# A nanobody against a MerR-type HTH domain

## The target surface

The most distinctive feature of this site is an exposed arginine near the start of a helix, with a proline just before it and a loop serine before that. It offers a binder a positive charge beside a small greasy patch. The target is an HTH merR-type domain-containing protein from Actinomycetes, and proteins with this domain are typically DNA-binding transcription regulators. The binder is a nanobody (VHH). Structures and outcomes alike are computed here; nothing has been measured.

Target sequence: MPATLEFDTDVKVKRSIRRRSMKIGELAARTGVSPRLIRYYEQQGLLVADRAANGYRAYTEQHVERVDRVAGLVQAGIPTRLVKVLLDAEDAAERKDPTCPREVAAQLAEELVGVQARIDCLTRSRDTIRDFLMATQHEILLRDTPAPPTPLPR

Starting nanobody: QVQLQESGGGLVQAGGSLRLSCAASGGTSSIELMAWFRQAPGKAREFAAGIEVEDGDTDYEDSVKGRFTISRDNAKNTMYLQMNSLKPEDTAVYYCAAVGPRAGAGDGGYLHETYWGKGTQVTVSS

In silico complex, binder last:
Amino acid sequence: MPATLEFDTDVKVKRSIRRRSMKIGELAARTGVSPRLIRYYEQQGLLVADRAANGYRAYTEQHVERVDRVAGLVQAGIPTRLVKVLLDAEDAAERKDPTCPREVAAQLAEELVGVQARIDCLTRSRDTIRDFLMATQHEILLRDTPAPPTPLPR
Amino acid sequence: QVQLQESGGGLVQAGGSLRLSCAASGGTSSIELMAWFRQAPGKAREFAAGIEVEDGDTDYEDSVKGRFTISRDNAKNTMYLQMNSLKPEDTAVYYCAAVGPRAGAGDGGYLHETYWGKGTQVTVSS
């Protein structure tokens, strides 16, 4: 029967392998970010769905990385407005000829100071917790991937 | 904290059927998505099916579409995966997953994570 030789079976398999896309449910489960939040990120311009050949929205591995990046910034306490600015700056840095208006650059420089201060505070807090656990002989409680030691100056 | 317990795995002949269950407990009113992943020996864990809790929208990996059906019983906080026309390639550990707020985050619901079950083995013999 010609129907048992289903046309395009090999082509469909090849297309799935070459153009693997996912819907919002898979993206959410892989990133730990709910579909509601993913749609919110799209509304804020932090994520742009691809279009498949048939015109519908589709997500790829690059979107997994993007959602992970957005969620990581939010988890670090970065305001949503700054998240967009940071992502736009990262995207621009990947271009060969990035540009930035002076007013935006000045705002970014000021926000960088604040971000650096927060990093320093959290680093000190991490080190204090580590030192206390070591000093009280509870080092077994340290997480499975301790930070690499900072190289000592000569 | 959300906890997930899978059941319903086992050994079945090719062409057979199994129904997996995943019971959710602990803070389940905030779960927004539930899903099944599977991991075959020597392979990465991969998505099989997912269901949005609020509106019931479903999503399937192409290799299982038409053979697997995901559903949820809102009253029992239990998700099901009906697996029909099973093939030896479906042999894997099947994991339940749920996406919802991170416990203790205090972020107004903006910090979410995926909670995982311990898995249930499905073996399809030829």

Residues are numbered sequentially along each chain. The arginine is the target's R36, next to P35 and S34. Nearby lie the loop residues G32 and V33, the helix residues G25, A28 and A29, and a second positive patch around K23. In the starting model, the binder's E32 pairs with R36, its L33 covers the greasy patch, and its CDR3 lies along the G32 to S34 loop.

## CDR1 and CDR3 around S34 to L37

Trial 1 swaps L33V+P101L, one residue in CDR1 and one in CDR3. The interaction made by the L33V+P101L variant is predicted to gain strength over the starting design, and the pair becomes the incumbent. L33 touches the target's G25, A28, A29 and P35; V33 keeps only P35. P101 has no lasting contact, while L101 reaches the target's L37. The pose shifts: E32 gains a hydrogen bond to the backbone of R36 and F47 gains contact with A29 and R30, but E52 loses P35 and its salt bridge with R39. The new greasy contact at L37 may help, though the two swaps are not separated.

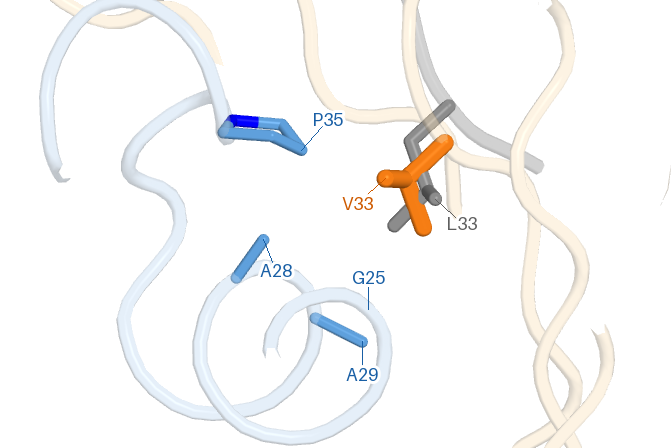
Close-up of L33V, with the old side chain gray, the new one orange and the target's G25, A28, A29 and P35 blue. Here and below, any dashes link polar atoms that lie close in one sampled model; a bond that most other predictions lack is treated as absent in the text.

Trial 2 swaps H112S, in CDR3. The H112S variant's affinity for the target is estimated to be higher than the incumbent's, so S112 is carried forward. H112 rests against the target's G32, V33 and A71. S112 keeps only V33 but adds a hydrogen bond to the backbone of S34, and the neighboring L101 now touches S34 as well. A plausible reason is that a small polar side chain suits this spot better than a bulky ring.

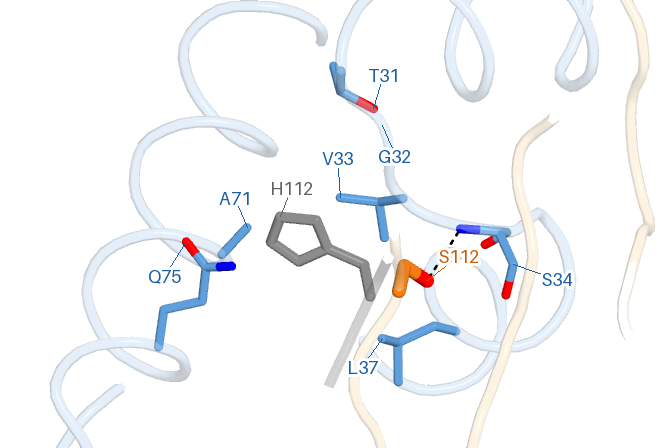
Close-up of H112S, with the target's T31, G32, V33, S34, L37, A71 and Q75.

Trial 3 swaps E32Q, in CDR1. Tagged E32Q, the binder is now predicted to bind the target less readily, and the incumbent stays. E32 has a salt bridge with R36, a hydrogen bond to that residue's backbone and another to S34. Q32 keeps both hydrogen bonds and still touches S34 and P35, but it has no charge to offer R36. The lost salt bridge is the likely cost, since the shape of the side chain hardly changes.

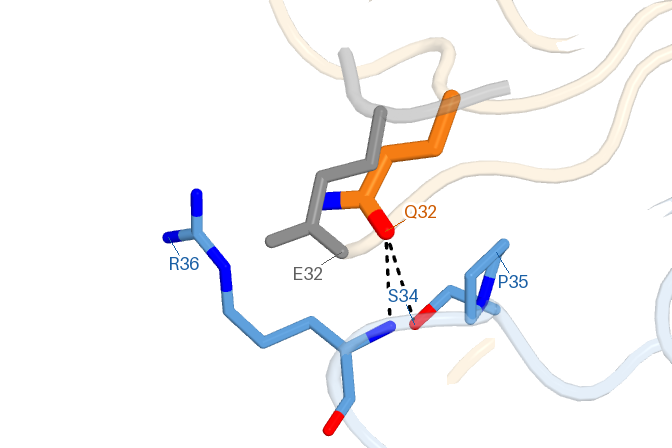
Close-up of E32Q, with the target's S34, P35 and R36.

Trial 4 swaps S112K, built from the incumbent. Toward the target, it is predicted to be much the weaker binder, so S112 remains. The serine's hydrogen bond to the backbone of S34 gives way to one from K112 to the backbone of T31. The lysine also touches G32, V33 and Q75, but elsewhere the binder's V33 loses G25 and L101 loses R36. The long, charged side chain probably suits this position poorly, even with more neighbors of its own.

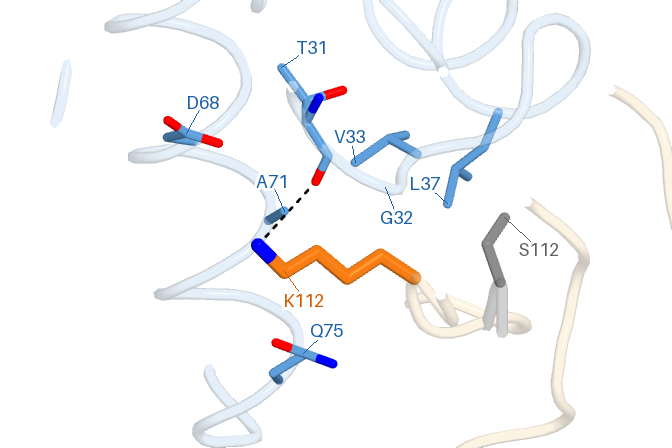
Close-up of S112K, with the target's T31, G32, V33, L37, D68, A71 and Q75.

## CDR2 at K23, paired with CDR1 and CDR3

Trial 5 swaps V33Y+D59I, in CDR1 and CDR2. The interaction made by the V33Y+D59I variant is predicted to lose a great deal of strength against the incumbent, which stays. Y33 touches the target's G25, A28 and P35 and adds a hydrogen bond to the backbone of G25. D59 had a hydrogen bond to the backbone of K23; I59 cannot make one with its side chain, and touches only K23 and G25. The pose shifts, and E32 loses its hydrogen bond to the backbone of R36. Isoleucine's lack of polarity may contribute, but the two swaps cannot be told apart.

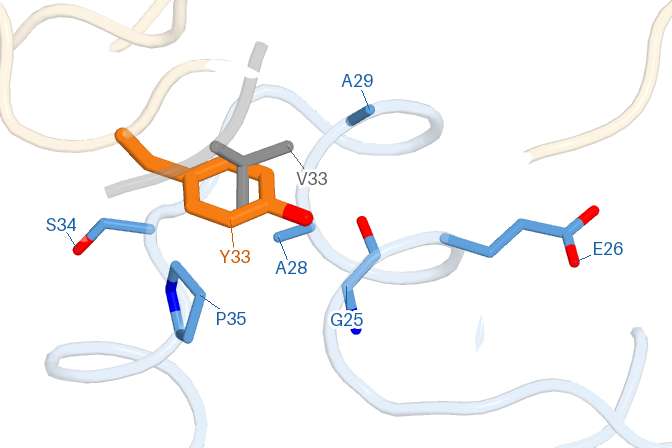
Close-up of V33Y, with the target's G25, E26, A28, A29, S34 and P35.

Trial 6 swaps D59R+L101F, in CDR2 and CDR3. The D59R+L101F variant's affinity for the target is estimated to be far lower than the incumbent's, and neither swap is kept. The incumbent's D59 bonds to the backbone of K23, and its L101 touches S34, R36 and L37. The model cannot place either new side chain reliably, so contacts do not explain the result. One possible factor is that arginine brings a positive charge toward the target's positive K23.

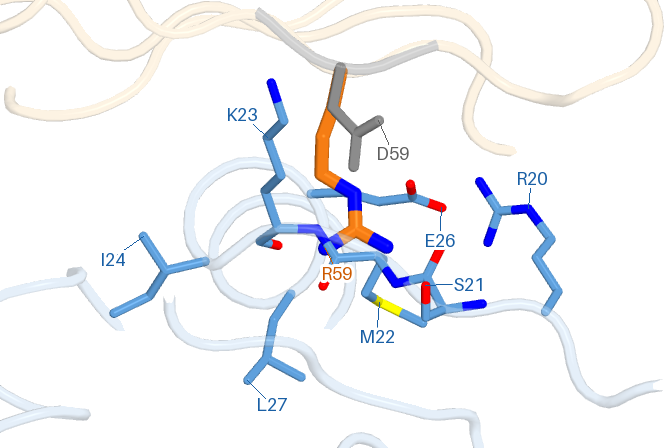
Close-up of D59R, laid onto the earlier design's pose, with the target's R20, S21, M22, K23, I24, E26 and L27.

Trial 7 swaps E32Y+L101V, in CDR1 and CDR3. Tagged E32Y+L101V, the binder is now predicted to bind the target far less readily, and the incumbent stays. Y32 still touches S34 and P35 but loses every link to R36, while V101 loses the target contacts that L101 had. The pose shifts: V99 gains A28 and A29, but F47 loses A29 and R30. As tyrosine is uncharged, the missing salt bridge with R36 probably matters, though the shorter residue at 101 may share the blame.

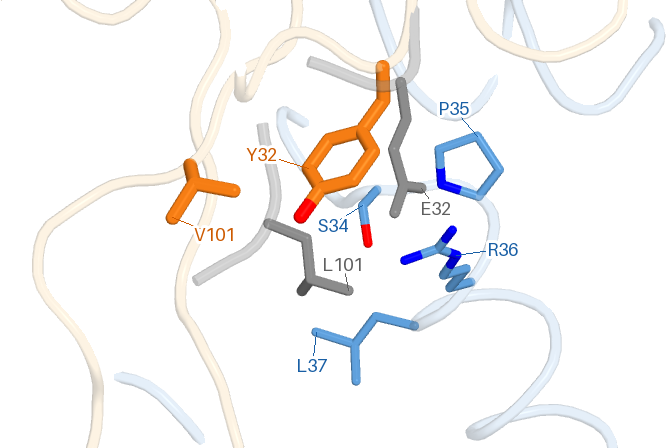
Close-up of E32Y and L101V, with the target's S34, P35, R36 and L37.

Trial 8 swaps D59N+T114S, in CDR2 and CDR3, built from the incumbent. Toward the target, it is predicted to be neither stronger nor weaker, and the incumbent stays. N59 still touches K23 and E26 but loses the hydrogen bond to the backbone of K23. It also removes a negative charge that sat close to the target's E26, which may offset that loss. T114 and S114 alike make only slight contact with G32, and a shift in pose costs the binder's V33 its contact with G25.

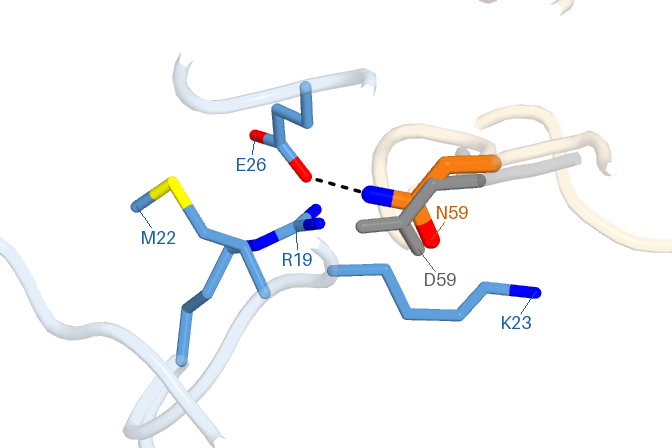
Close-up of D59N, with the target's R19, M22, K23 and E26.

## CDR3 from G32 to L37

Trial 9 swaps Y110R. The interaction made by the Y110R variant is predicted to keep roughly the strength of the incumbent, which stays. Y110 only grazes the target's L37, whereas R110 rests more firmly against it. In exchange, L101 loses its contact with R36. The small gain and small loss may simply cancel.

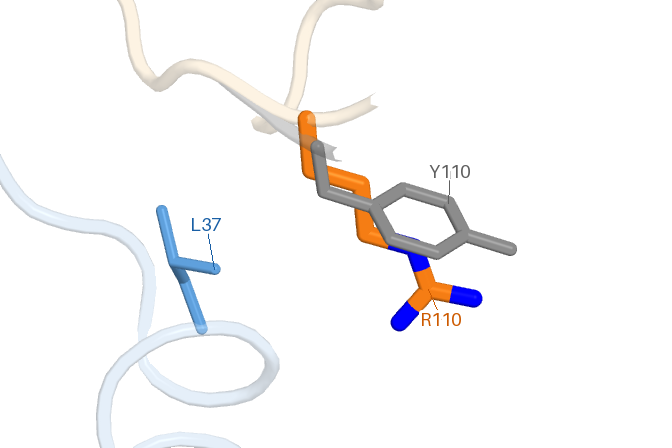
Close-up of Y110R, with the target's L37.

Trial 10 swaps S112D. The S112D variant's affinity for the target is estimated to be lower than the incumbent's, so the serine stays. D112 keeps the hydrogen bond to the backbone of S34, adds one to its side chain, and touches S34 and L37 as well as V33. The pose shifts and L101 loses S34. The contact list looks richer, so it does not explain the drop; the cost of placing a charge here is one possibility.

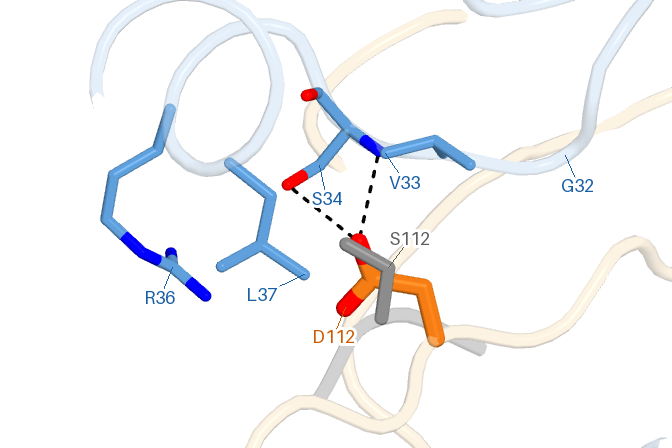
Close-up of S112D, with the target's G32, V33, S34, R36 and L37.

Trial 11 swaps Y110L. Tagged Y110L, the binder is now predicted to bind the target about as before, and the incumbent stays. Both the tyrosine and the leucine only graze L37, and no other contact changes. With so little touching the target at this position, a small effect is what one would expect.

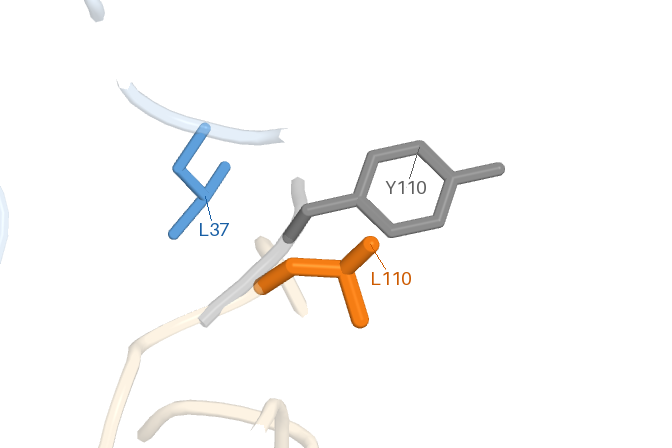
Close-up of Y110L, with the target's L37.

Trial 12 swaps V99D+S112G, built from the incumbent. Toward the target, it is predicted to be much the weaker binder, and both original residues stay. V99 rests on the target's G32, V33 and S34, while S112 touches V33 and bonds to the backbone of S34. Neither replacement is placed reliably, so the new contacts are unknown. Aspartate is a poor substitute for a greasy contact, and glycine has no side chain to bond with; either could contribute.

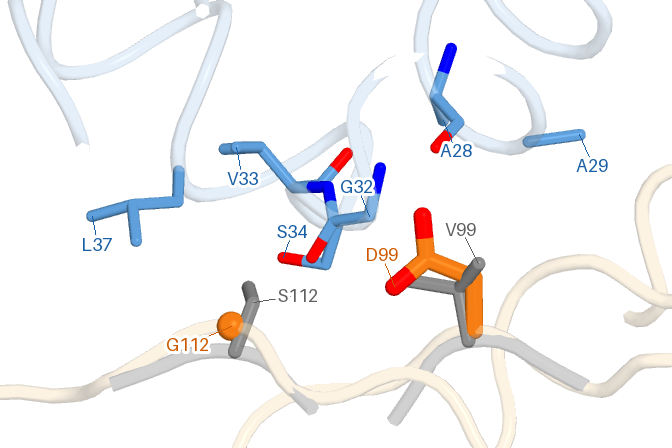
Close-up of V99D and S112G, laid onto the earlier design's pose, with the target's A28, A29, G32, V33, S34 and L37.

## CDR2 along the K23 loop

Trial 13 swaps D57W+D59E. The interaction made by the D57W+D59E variant is predicted to lose a great deal of strength against the incumbent, which stays. D57 has a salt bridge with K23; W57 instead lies against K23 and the target's Y56. E59 keeps the hydrogen bond to the backbone of K23 and also touches M22. The pose shifts, and T58 loses its backbone hydrogen bond to K23. Losing the charge at 57 is a likely factor, though the swaps come together.

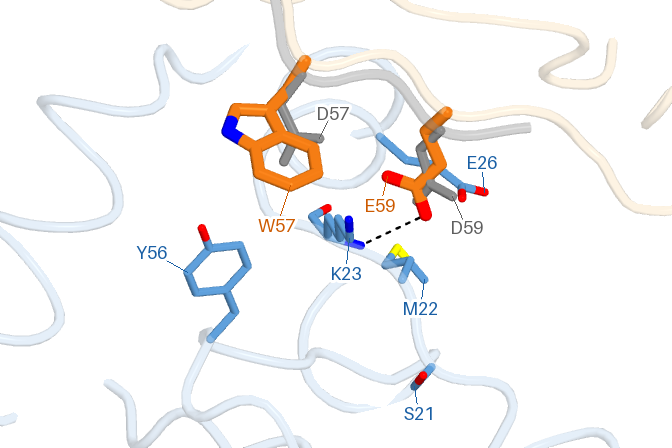
Close-up of D57W and D59E, with the target's S21, M22, K23, E26 and Y56.

Trial 14 swaps D59E+L101K, in CDR2 and CDR3. The D59E+L101K variant's affinity for the target is estimated to be close to the incumbent's, and the incumbent stays. E59 bonds to the backbones of both K23 and E26, but K101 loses the contacts L101 made with S34, R36 and L37. The pose shifts: V99 gains A28 and A29, while F47 loses A29 and R30 and E52 loses G25. These gains and losses may balance.

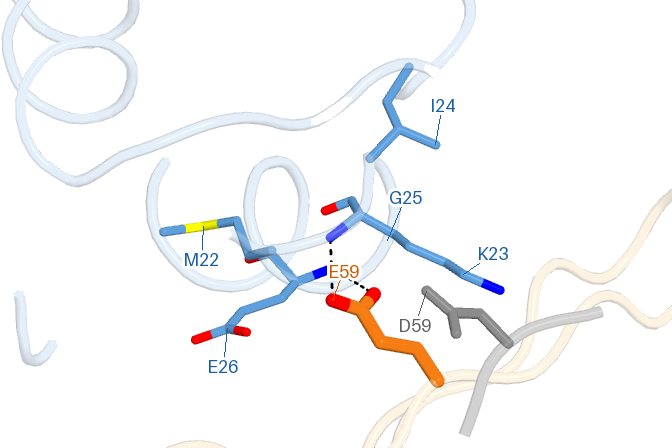
Close-up of D59E, with the target's M22, K23, I24, G25 and E26.

Trial 15 swaps T58V. Tagged T58V, the binder is now predicted to bind the target about as before, and the incumbent stays. Residue 58 bonds to K23 through its own backbone, and that bond survives the swap despite a shift in pose. Since the side chain makes no listed contact, changing it would be expected to matter little.

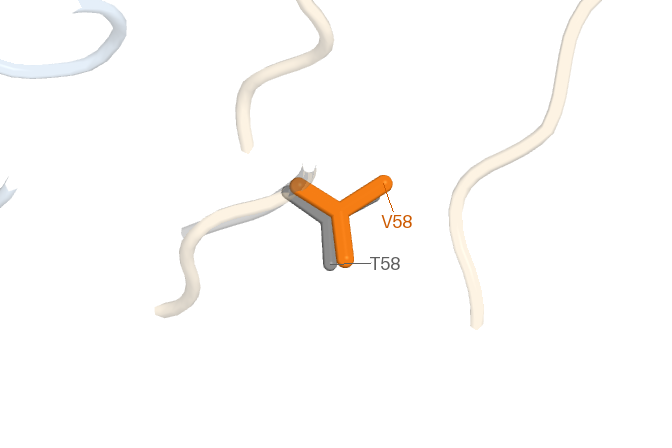
Close-up of T58V, where no target residue is close enough to be drawn.

## The finished complex

The best design overall is the incumbent set in trial 2, which carries L33V+P101L+H112S. It is predicted to bind far better than the starting nanobody, and its modelled interface has moderate confidence.

Final nanobody: QVQLQESGGGLVQAGGSLRLSCAASGGTSSIEVMAWFRQAPGKAREFAAGIEVEDGDTDYEDSVKGRFTISRDNAKNTMYLQMNSLKPEDTAVYYCAAVGLRAGAGDGGYLSETYWGKGTQVTVSS

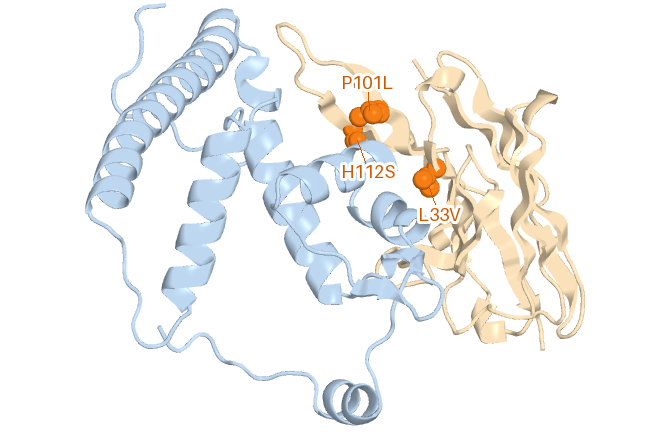
The whole final complex, target pale blue and binder pale orange, with the side chains that differ from the start as orange spheres.

## What this surface wants from a binder

At position 32, the predictions favor a negative charge facing the target's R36. Glutamine alone is worse there, even with its hydrogen bonds intact, and tyrosine falls much further in a paired swap.

At 112, they favor a small, uncharged, polar side chain. Serine beats histidine, aspartate and lysine in single swaps; glycine also fares badly, but only alongside V99D. Extra contacts do not rescue the charged residues, so counting neighbors is a poor guide here.

Around K23, the predictions favor keeping the acid at 57. At 59, asparagine and glutamate each appear in a pair that holds level, while isoleucine and arginine appear only in pairs that fall far. Glutamate also appears in the poor pair with D57W, which shifts suspicion toward the tryptophan without proving it.

The greasy contacts are less settled. Valine at 33 and leucine at 101 arrive together in a better design, and valine at 99 covers the G32 to S34 loop. Yet leucine's contacts at 101 are lost in one pair that holds level, so they may not be essential. Positions 58 and 110 look tolerant of the changes tried, which makes them reasonable places to adjust other properties. F37 and F47 also touch the A29 and R30 region, but were never varied.

The things to avoid, on these predictions, are losing the negative charge at 32 and placing a charged side chain at 112. More tentatively, the same goes for a positive charge at 59 and an aspartate at 99.